# Mutating a minibinder against a Coniophora puteana zinc-binding domain protein

The starting design was an 86-residue minibinder that lay with its third and fourth helices against a reverse transcriptase zinc-binding domain-containing protein from Coniophora puteana. All structures and binding effects here were computed and would need testing by experiment.

Target sequence: MKLIQSFPRRKTAVLTQLRTRRLPLNQHLHRIGKRDDPHCEHCPDLDETVRHYLFSCPRWGRARQALMFSLGRDAFTESHLLNDPNGIKEVMKFVDQTGRFRSTFGSVRRTLYSGT

Starting design: MDLSIEEVIERLEKLFEDPDSIKRLRKILVYIKREYSDEAEEILPHYLEVLDDLSGKKKSSRALLESIVDTLLMFMRFIEEEEKNQ

Predicted structure:
Amino acid sequence: MKLIQSFPRRKTAVLTQLRTRRLPLNQHLHRIGKRDDPHCEHCPDLDETVRHYLFSCPRWGRARQALMFSLGRDAFTESHLLNDPNGIKEVMKFVDQTGRFRSTFGSVRRTLYSGT
Amino acid sequence: MDLSIEEVIERLEKLFEDPDSIKRLRKILVYIKREYSDEAEEILPHYLEVLDDLSGKKKSSRALLESIVDTLLMFMRFIEEEEKNQ
């Protein structure tokens, strides 16, 4: 919980949804009745799961390589990506770099303030 | 099979030079999972499931296989670097 308090509200929501498998990927959207099928639009023979998004889909290959260069071998352990402070930081960059959820969450890189 | 890290890397780099890339990649994955399961316990079983799904279909995505190969190459090169420093 302490780590979550150091992030903007949008990053906290993305992290919580990622860790609970409720991120609005096509498998989740299909499970909750928001979409007719669970398949990845780029890999139509496969479901768009969290693991597919993070580790398999070639559409996100550049962002994935950046994640893996930053974390080295730790990028290959899902629990490190979701529970370690450095892993979480890099996964949030991955999410922002893919832009997959920009219409849902906006940018996860920063929060702008209106001065008052 | 009993391969060095360098031989695994070479087989991954040359995966697409011969036919039946899914079958050959699967054999390499089984080997990597056997030798390095503690280091990549979630990813390697996931990739095996993907390959099993693809081998049951009439088509394969070259881009998907390349993505898996690129990820495995990064993994193996991190292991190679670590062993050279020990």
């Amino acid at each position: 919980m302490k780590l979550i308090q150091s992030f903007p509200r949008r990053k906290t929501a993305v992290l919580t949804q990622l860790r609970t498998r409720r991120l609005p990927l096509n498998q989740h959207l299909h499970r909750i009745g928001k979409r007719d099928d669970p398949h990845c639009e780029h890999c139509p023979d496969l479901d768009e799961t969290v693991r597919h998004y993070l580790f398999s889909c070639p559409r996100w290959g550049r962002a994935r390589q950046a994640l893996m260069f930053s974390l080295g071998r730790d990028a290959f352990t899902e629990s490190h990506l979701l529970n370690d402070p450095n892993g979480i930081k890099e996964v949030m960059k991955f999410v922002d770099q893919t832009g997959r959820f920009r219409s849902t969450f906006g940018s996860v890189r920063r929060t702008l303030y209106s001065g008052t | 099979m009993d391969l060095s890290i360098e031989e695994v890397i070479e087989r991954l780099e040359k995966l697409f030079e011969d036919p039946d890339s899914i079958k050959r990649l699967r054999k390499i994955l089984v080997y990597i999972k056997r030798e390095y399961s503690d280091e990549a316990e979630e990813i390697l079983p996931h990739y095996l499931e993907v390959l099993d799904d693809l081998s049951g279909k009439k088509k394969s995505s070259r881009a998907l296989l390349e993505s898996i190969v690129d990820t495995l190459l990064m993994f193996m090169r991190f292991i190679e670097e670590e062993e050279k420093n020990q």

Binder Ile43, Thr71, Met74, Phe75 and Phe78 covered a hydrophobic patch formed by target Phe55, Met68, Phe69 and Phe76. Binder His46, Tyr47 and Ser67 hydrogen-bonded to target Phe55 or Ser56, and binder Leu64 rested against target Leu46. Binder Glu39 and Glu82 formed salt bridges with target Arg73. Each trial mutated the best design so far, the incumbent, and was compared with it.

## Leu64His

The binder bearing Leu64His was predicted to fall far short of the incumbent. Binder Leu64, in helix 4, had nestled against target Leu46 and Ser56, whereas the variant could not be placed reliably. A flat, polar imidazole probably suited this site less well than an aliphatic side chain.

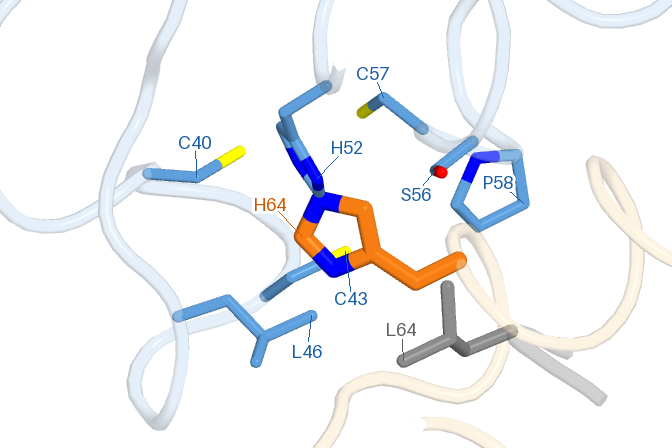
Leu64His overlaid on the earlier pose near target Leu46 and Ser56, with the old side chain gray, the new one orange and target residues blue. Throughout, dashed lines are the polar contacts of just the one model drawn; the discussion ignores those that don't recur across predictions.

## Leu44Met

Under Leu44Met, predicted affinity stayed about level. Neither side chain at this helix 3 position made lasting contact with the target, and one hydrophobic residue apparently served as well as the other. The incumbent was retained.

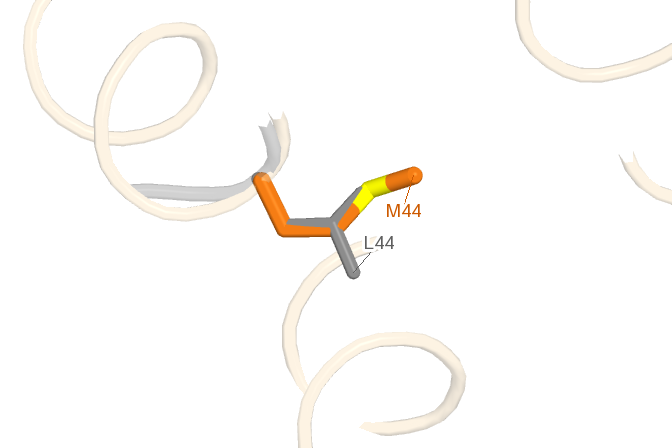
Leu44Met, with no target residue close enough to draw.

## Phe75Leu/Glu82Tyr

Grafting Phe75Leu/Glu82Tyr onto the incumbent left its modelled grip essentially unchanged. In helix 4, binder Leu75 met target Phe76 as the phenylalanine had, while binder Tyr82 lay against target Arg73 without the former salt bridge. Neither the ring at 75 nor the charge at 82 seemed essential, although opposing effects could have cancelled. The pair was not adopted.

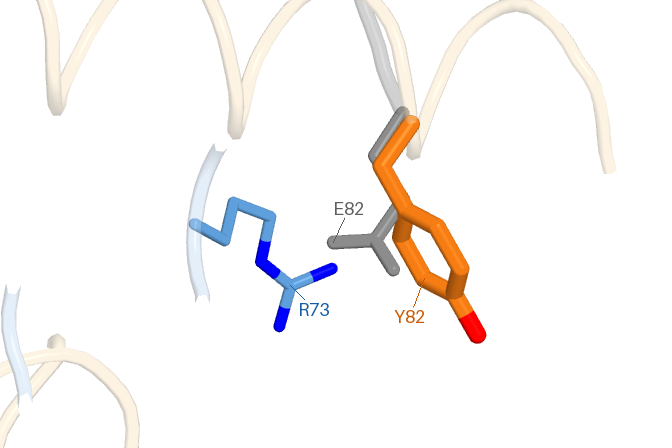
Glu82Tyr beside target Arg73.

## Tyr47Gln/Glu82Ser

When Tyr47Gln/Glu82Ser was examined, predicted binding was greatly diminished. Binder Gln47, in helix 3, kept the hydrogen bond to the backbone of target Phe55 but lost the tyrosine's packing against that residue. Binder Ser82 exchanged the salt bridge with target Arg73 for a hydrogen bond, and binder Ser67 lost its bond to target Arg64. Since the previous trial had tolerated losing that salt bridge, the missing aromatic ring was the likelier cause, though it was not isolated.

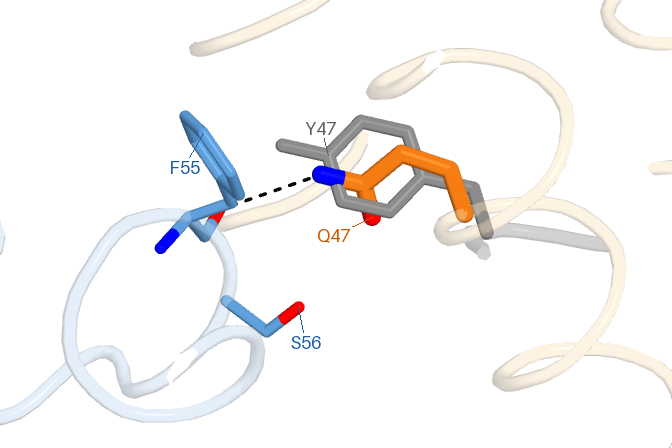
Tyr47Gln beside target Phe55 and Ser56.

## Glu39His/Lys59Ala

The binder bearing Glu39His/Lys59Ala outperformed the incumbent in the predictions and replaced it. Binder His39, in the loop before helix 3, gave up the salt bridge but stayed against target Arg73, and its backbone gained a hydrogen bond to target Thr77. Binder Glu42 lost its bond to the backbone of target Glu78. Binder loop residue 59 only grazed target Asp45, before and after. A better-seated loop around His39 may have helped, but the two mutations were not separated.

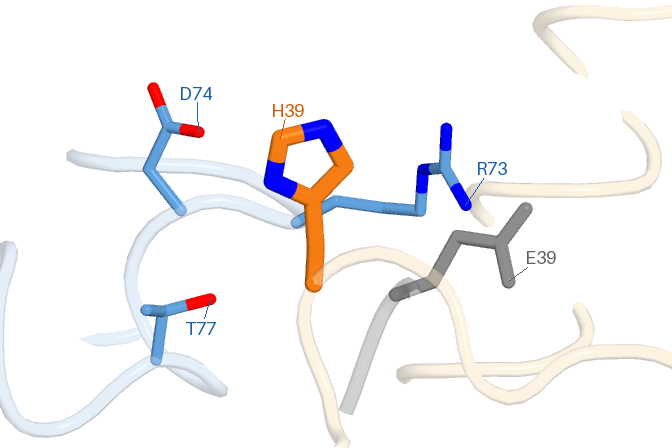
Glu39His near target Arg73, Asp74 and Thr77.

## Ala63Arg

Under Ala63Arg, computed affinity rose, and the variant became the incumbent. Binder residue 63, in helix 4, contacted target Pro58 in both forms, and arginine's long aliphatic stem may have covered the proline ring more fully. No salt bridge appeared. Farther away, the backbone of binder Asp38 gained a hydrogen bond to target Arg73.

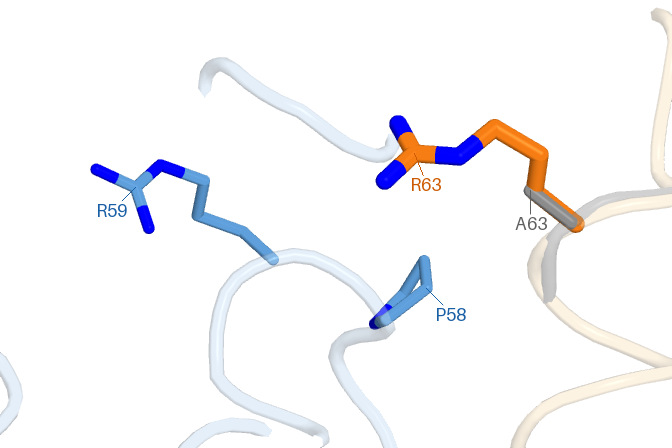
Ala63Arg beside target Pro58 and Arg59.

## Asp38Ser/His39Phe/Phe75Ile/Phe78Trp

Grafting Asp38Ser/His39Phe/Phe75Ile/Phe78Trp onto the incumbent severely loosened its predicted grip. The binder's loop lost its backbone hydrogen bonds to target Arg73 and Thr77, although binder Phe39 still touched the arginine. Binder Ile75 kept contact with target Phe76. Binder Trp78 retained target Met68, Gly72 and Phe76 but no longer reached Phe69 or Arg73. Either the loosened loop or a poor fit of the larger indole could have been responsible.

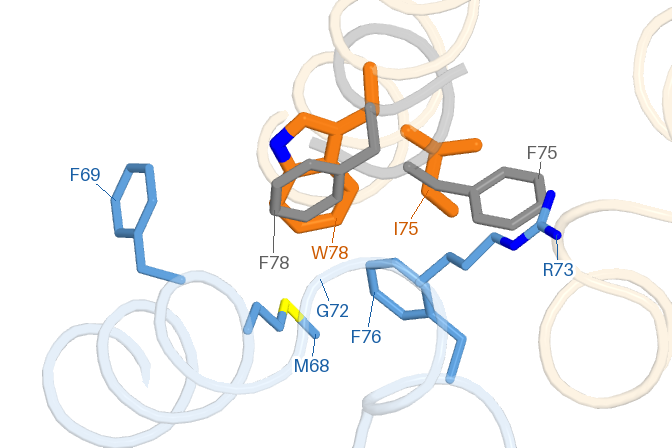
Phe78Trp and Phe75Ile near target Met68, Phe69, Gly72, Arg73 and Phe76.

## Ile43Val/Val50Thr/Asp53Val/Asp70Gln

With Ile43Val/Val50Thr/Asp53Val/Asp70Gln, predicted binding was enhanced, and all four mutations were carried forward. In helix 3, binder Val43 preserved the contacts with target Phe55 and Phe76. Binder Thr50 and Val53 settled against target Leu46, which their predecessors had only brushed. Binder Gln70, like the aspartate, stayed at the fringe of target Gln65. Replacing a carboxylate near a leucine with a hydrophobic group was a plausible benefit, but no single mutation could be credited.

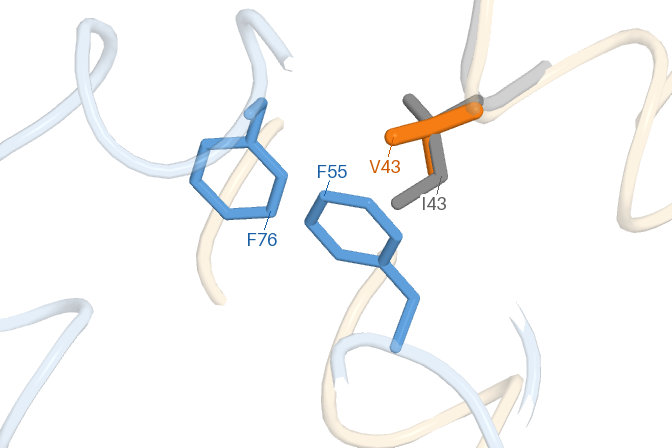
Ile43Val beside target Phe55 and Phe76.

## His39Asp/Arg62Lys/Leu64Asn/Lys84Gln

The binder bearing His39Asp/Arg62Lys/Leu64Asn/Lys84Gln was predicted to perform far worse than the incumbent. No dependable binding arrangement emerged. Binder Arg62 and Lys84 had made no stable contacts, whereas binder His39 had engaged target Arg73 and Thr77, and binder Leu64 had met target Leu46. Another polar residue at 64 was a reasonable suspect, with Asp39 a possible contributor.

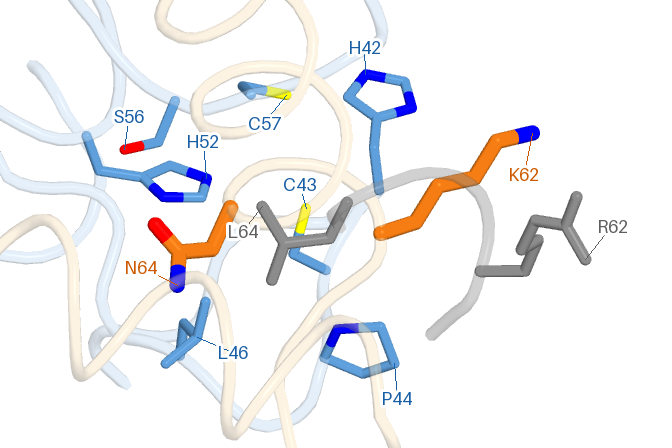
Leu64Asn and Arg62Lys overlaid on the earlier pose near target Cys43, Leu46 and Ser56.

## Leu64His on the updated incumbent

Under Leu64His, predicted affinity dropped sharply. As in the first trial, the leucine's contacts with target Leu46 and Ser56 gave way to an uncertain placement. The mutations adopted since then evidently did not compensate for this one.

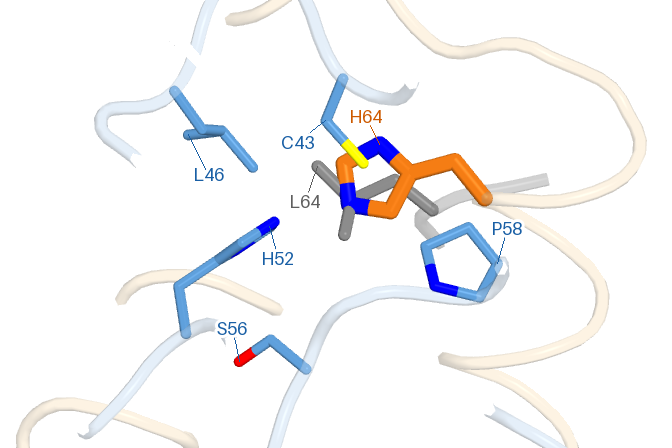
Leu64His near target Cys43, Leu46, Ser56 and Pro58.

## Ser37Gly/Glu41Arg/Glu42Pro/Leu64His

Grafting Ser37Gly/Glu41Arg/Glu42Pro/Leu64His onto the incumbent greatly weakened its modelled hold. This time binder His64 touched target Cys43 and Pro58 as well as Leu46 and Ser56, so a wider set of contacts did not ensure a better result. Binder loop residues 37 and 41 remained unengaged, while binder Pro42 skimmed target Phe76 instead of Arg51 and Glu78. Binder Asp38 and His39 each lost a backbone hydrogen bond, and binder Phe78 left target Arg73. Glycine and proline may have reshaped the loop, adding to the cost of His64.

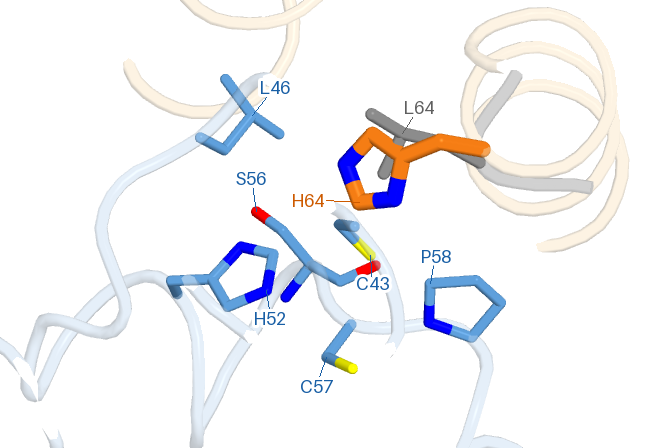
Leu64His among target Cys43, Leu46, Ser56 and Pro58.

## Thr71Asn

When Thr71Asn was examined, predicted binding was largely unaffected. Binder Asn71, in helix 4, kept contact with target Met68, lost target Phe76 and hydrogen-bonded to the backbone of target Phe55. Binder Ser67 lost its bond to target Arg64. The new polar contact may have offset these losses, and the incumbent kept its threonine.

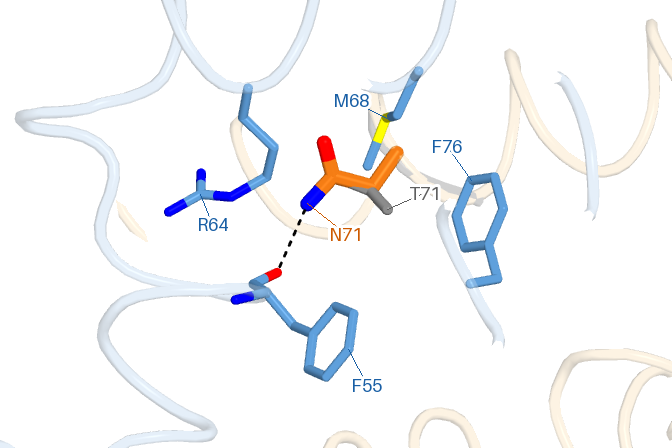
Thr71Asn among target Phe55, Arg64, Met68 and Phe76.

## Glu42Arg/Tyr47Ile/Ser67Tyr/Glu82Trp

The binder bearing Glu42Arg/Tyr47Ile/Ser67Tyr/Glu82Trp trailed the incumbent badly in the predictions. Its position on the target was unresolved. Isoleucine could not supply the side-chain hydrogen bond that binder Tyr47 had made to target Phe55. A tyrosine may have been too bulky where binder Ser67 had bonded to target Ser56 and Arg64. Binder Arg42 also brought positive charge near target Arg51, and binder Trp82 removed the salt bridge partner of target Arg73. These effects could not be separated.

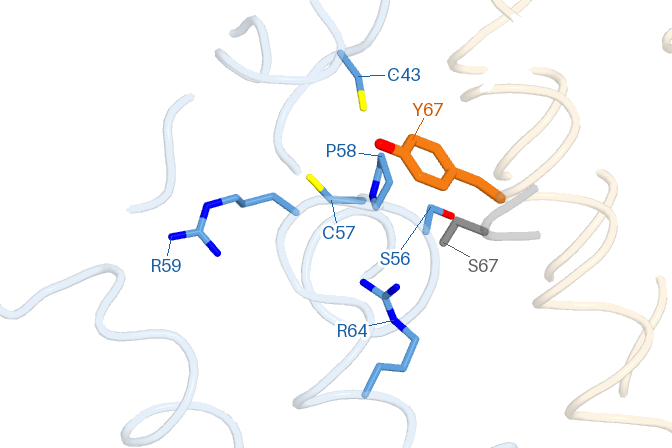
Ser67Tyr overlaid on the earlier pose near target Ser56, Pro58 and Arg64.

## Leu64His/Thr71Asn

Under Leu64His/Thr71Asn, computed affinity fell steeply. No trustworthy complex was obtained. Alone, binder Asn71 had been roughly neutral and binder His64 very costly, so losing the leucine against target Leu46 was the probable cause.

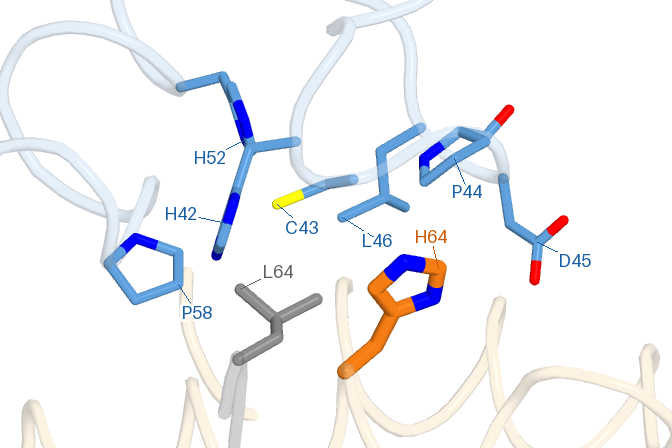
Leu64His near target Cys43, Leu46, His52 and Pro58.

## Arg77Lys/Glu80Leu

Grafting Arg77Lys/Glu80Leu onto the incumbent made little difference to its predicted grip. Neither helix 4 position engaged the target consistently, before or after, which probably explained why even exchanging a charge for a hydrophobic group was tolerated. The pair was not kept.

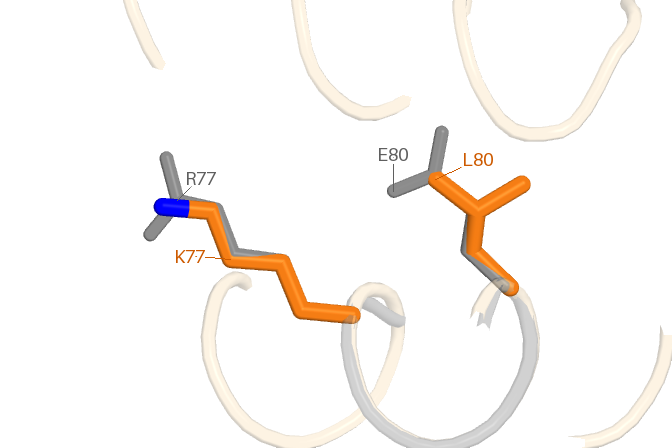
Arg77Lys and Glu80Leu, with no target residue within drawing range.

## Asp20Glu/Ser37Gly

With Asp20Glu/Ser37Gly, predicted binding was strongly diminished. The variant had no well-defined placement, although neither binder loop residue had made regular contact with the target. The contacts did not explain the result.

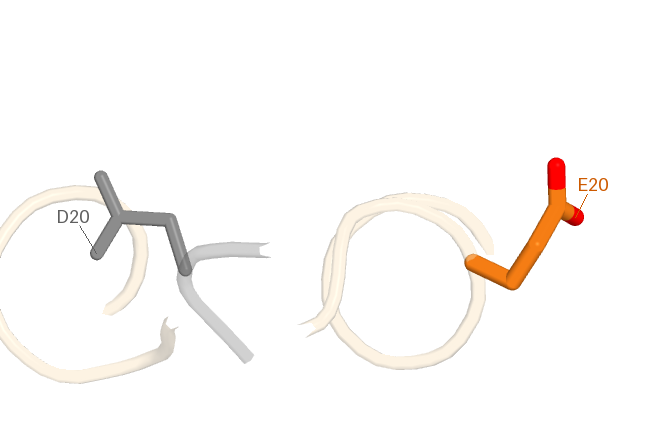
Asp20Glu overlaid on the earlier pose, with no target residue near enough to show.

## Asp20Glu

The binder bearing Asp20Glu alone was predicted to underperform the incumbent by a wide margin. Binder residue 20 stayed off the interface, but the binder shifted. Its Glu35 and Tyr36 engaged target Arg73, while its Asp38 and His39 let go of that residue, and His39 lost a backbone bond to target Thr77. Aspartate often stabilizes turns and helix starts, so the longer glutamate may have acted through the binder's fold. This mutation could have accounted for the preceding result without Ser37Gly.

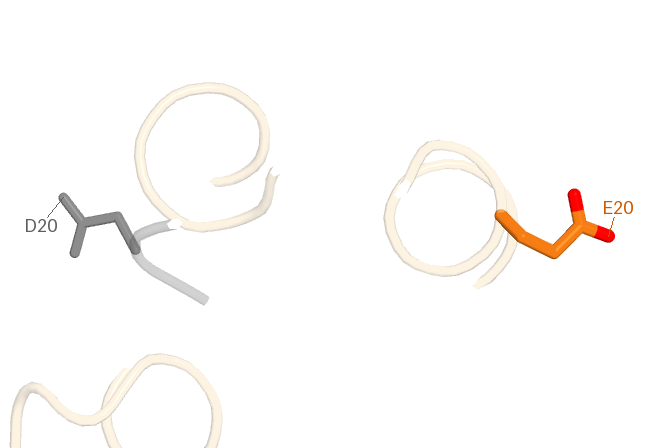
Asp20Glu with the old binder overlaid on the new pose and no target residue close enough to draw.

## Ser55Lys

Under Ser55Lys, predicted affinity declined markedly. Neither side chain at this helix 3 position contacted the target persistently. The only contact lost was the distant backbone bond from binder Asp38 to target Arg73, which left the size of the decline unexplained.

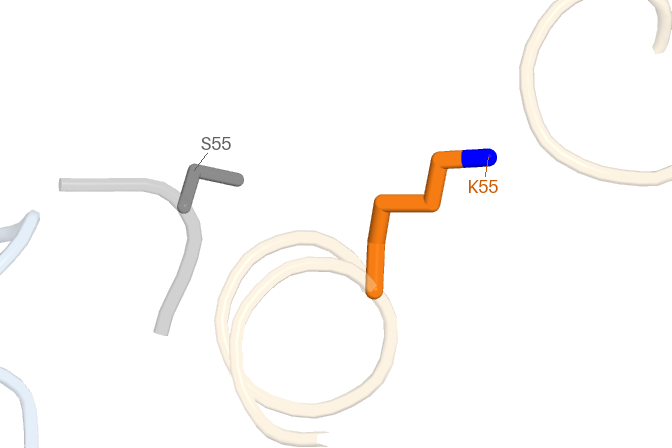
Ser55Lys with the old binder overlaid on the new pose and no target residue in drawing range.

## The final design

The best design carried Glu39His/Ile43Val/Val50Thr/Asp53Val/Lys59Ala/Ala63Arg/Asp70Gln. It was predicted to bind far better than the start, with a confidently modelled interface.

Final sequence: MDLSIEEVIERLEKLFEDPDSIKRLRKILVYIKREYSDHAEEVLPHYLETLDVLSGKKASSRRLLESIVQTLLMFMRFIEEEEKNQ

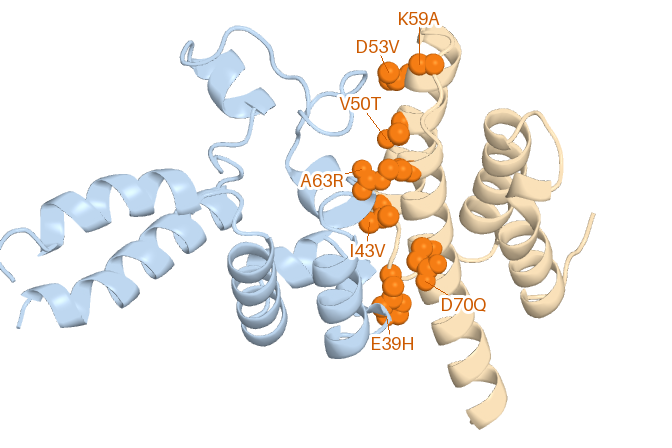
The final complex, with the target pale blue, the binder pale orange and side chains differing from the start as orange spheres.

## What the target wants from a binder

The predictions favored hydrophobic coverage of two target sites. Target Leu46 was best served by binder Leu64, joined by uncharged, branched Thr50 and Val53. The patch around target Phe55, Met68 and Phe76 was covered by binder Val43, Met74, Phe75 and Phe78. Between these sites, the favored designs kept an aromatic hydrogen-bond donor at binder position 47, histidine at 46 and a small serine at 67. At the edges, they placed binder Arg63 against target Pro58 and bonded the backbone of binder residues 38 and 39 to target Arg73 and Thr77. Binder positions 44, 71, 75, 77, 80 and 82 showed some latitude.

The predictions most consistently disfavored histidine at binder position 64. Asparagine there, replacements for binder Tyr47 and bulkier residues at 67 or 78 also accompanied large predicted losses, though only in combinations. They likewise disfavored Asp20Glu and Ser55Lys, so a binder position without target contacts was not necessarily free to change.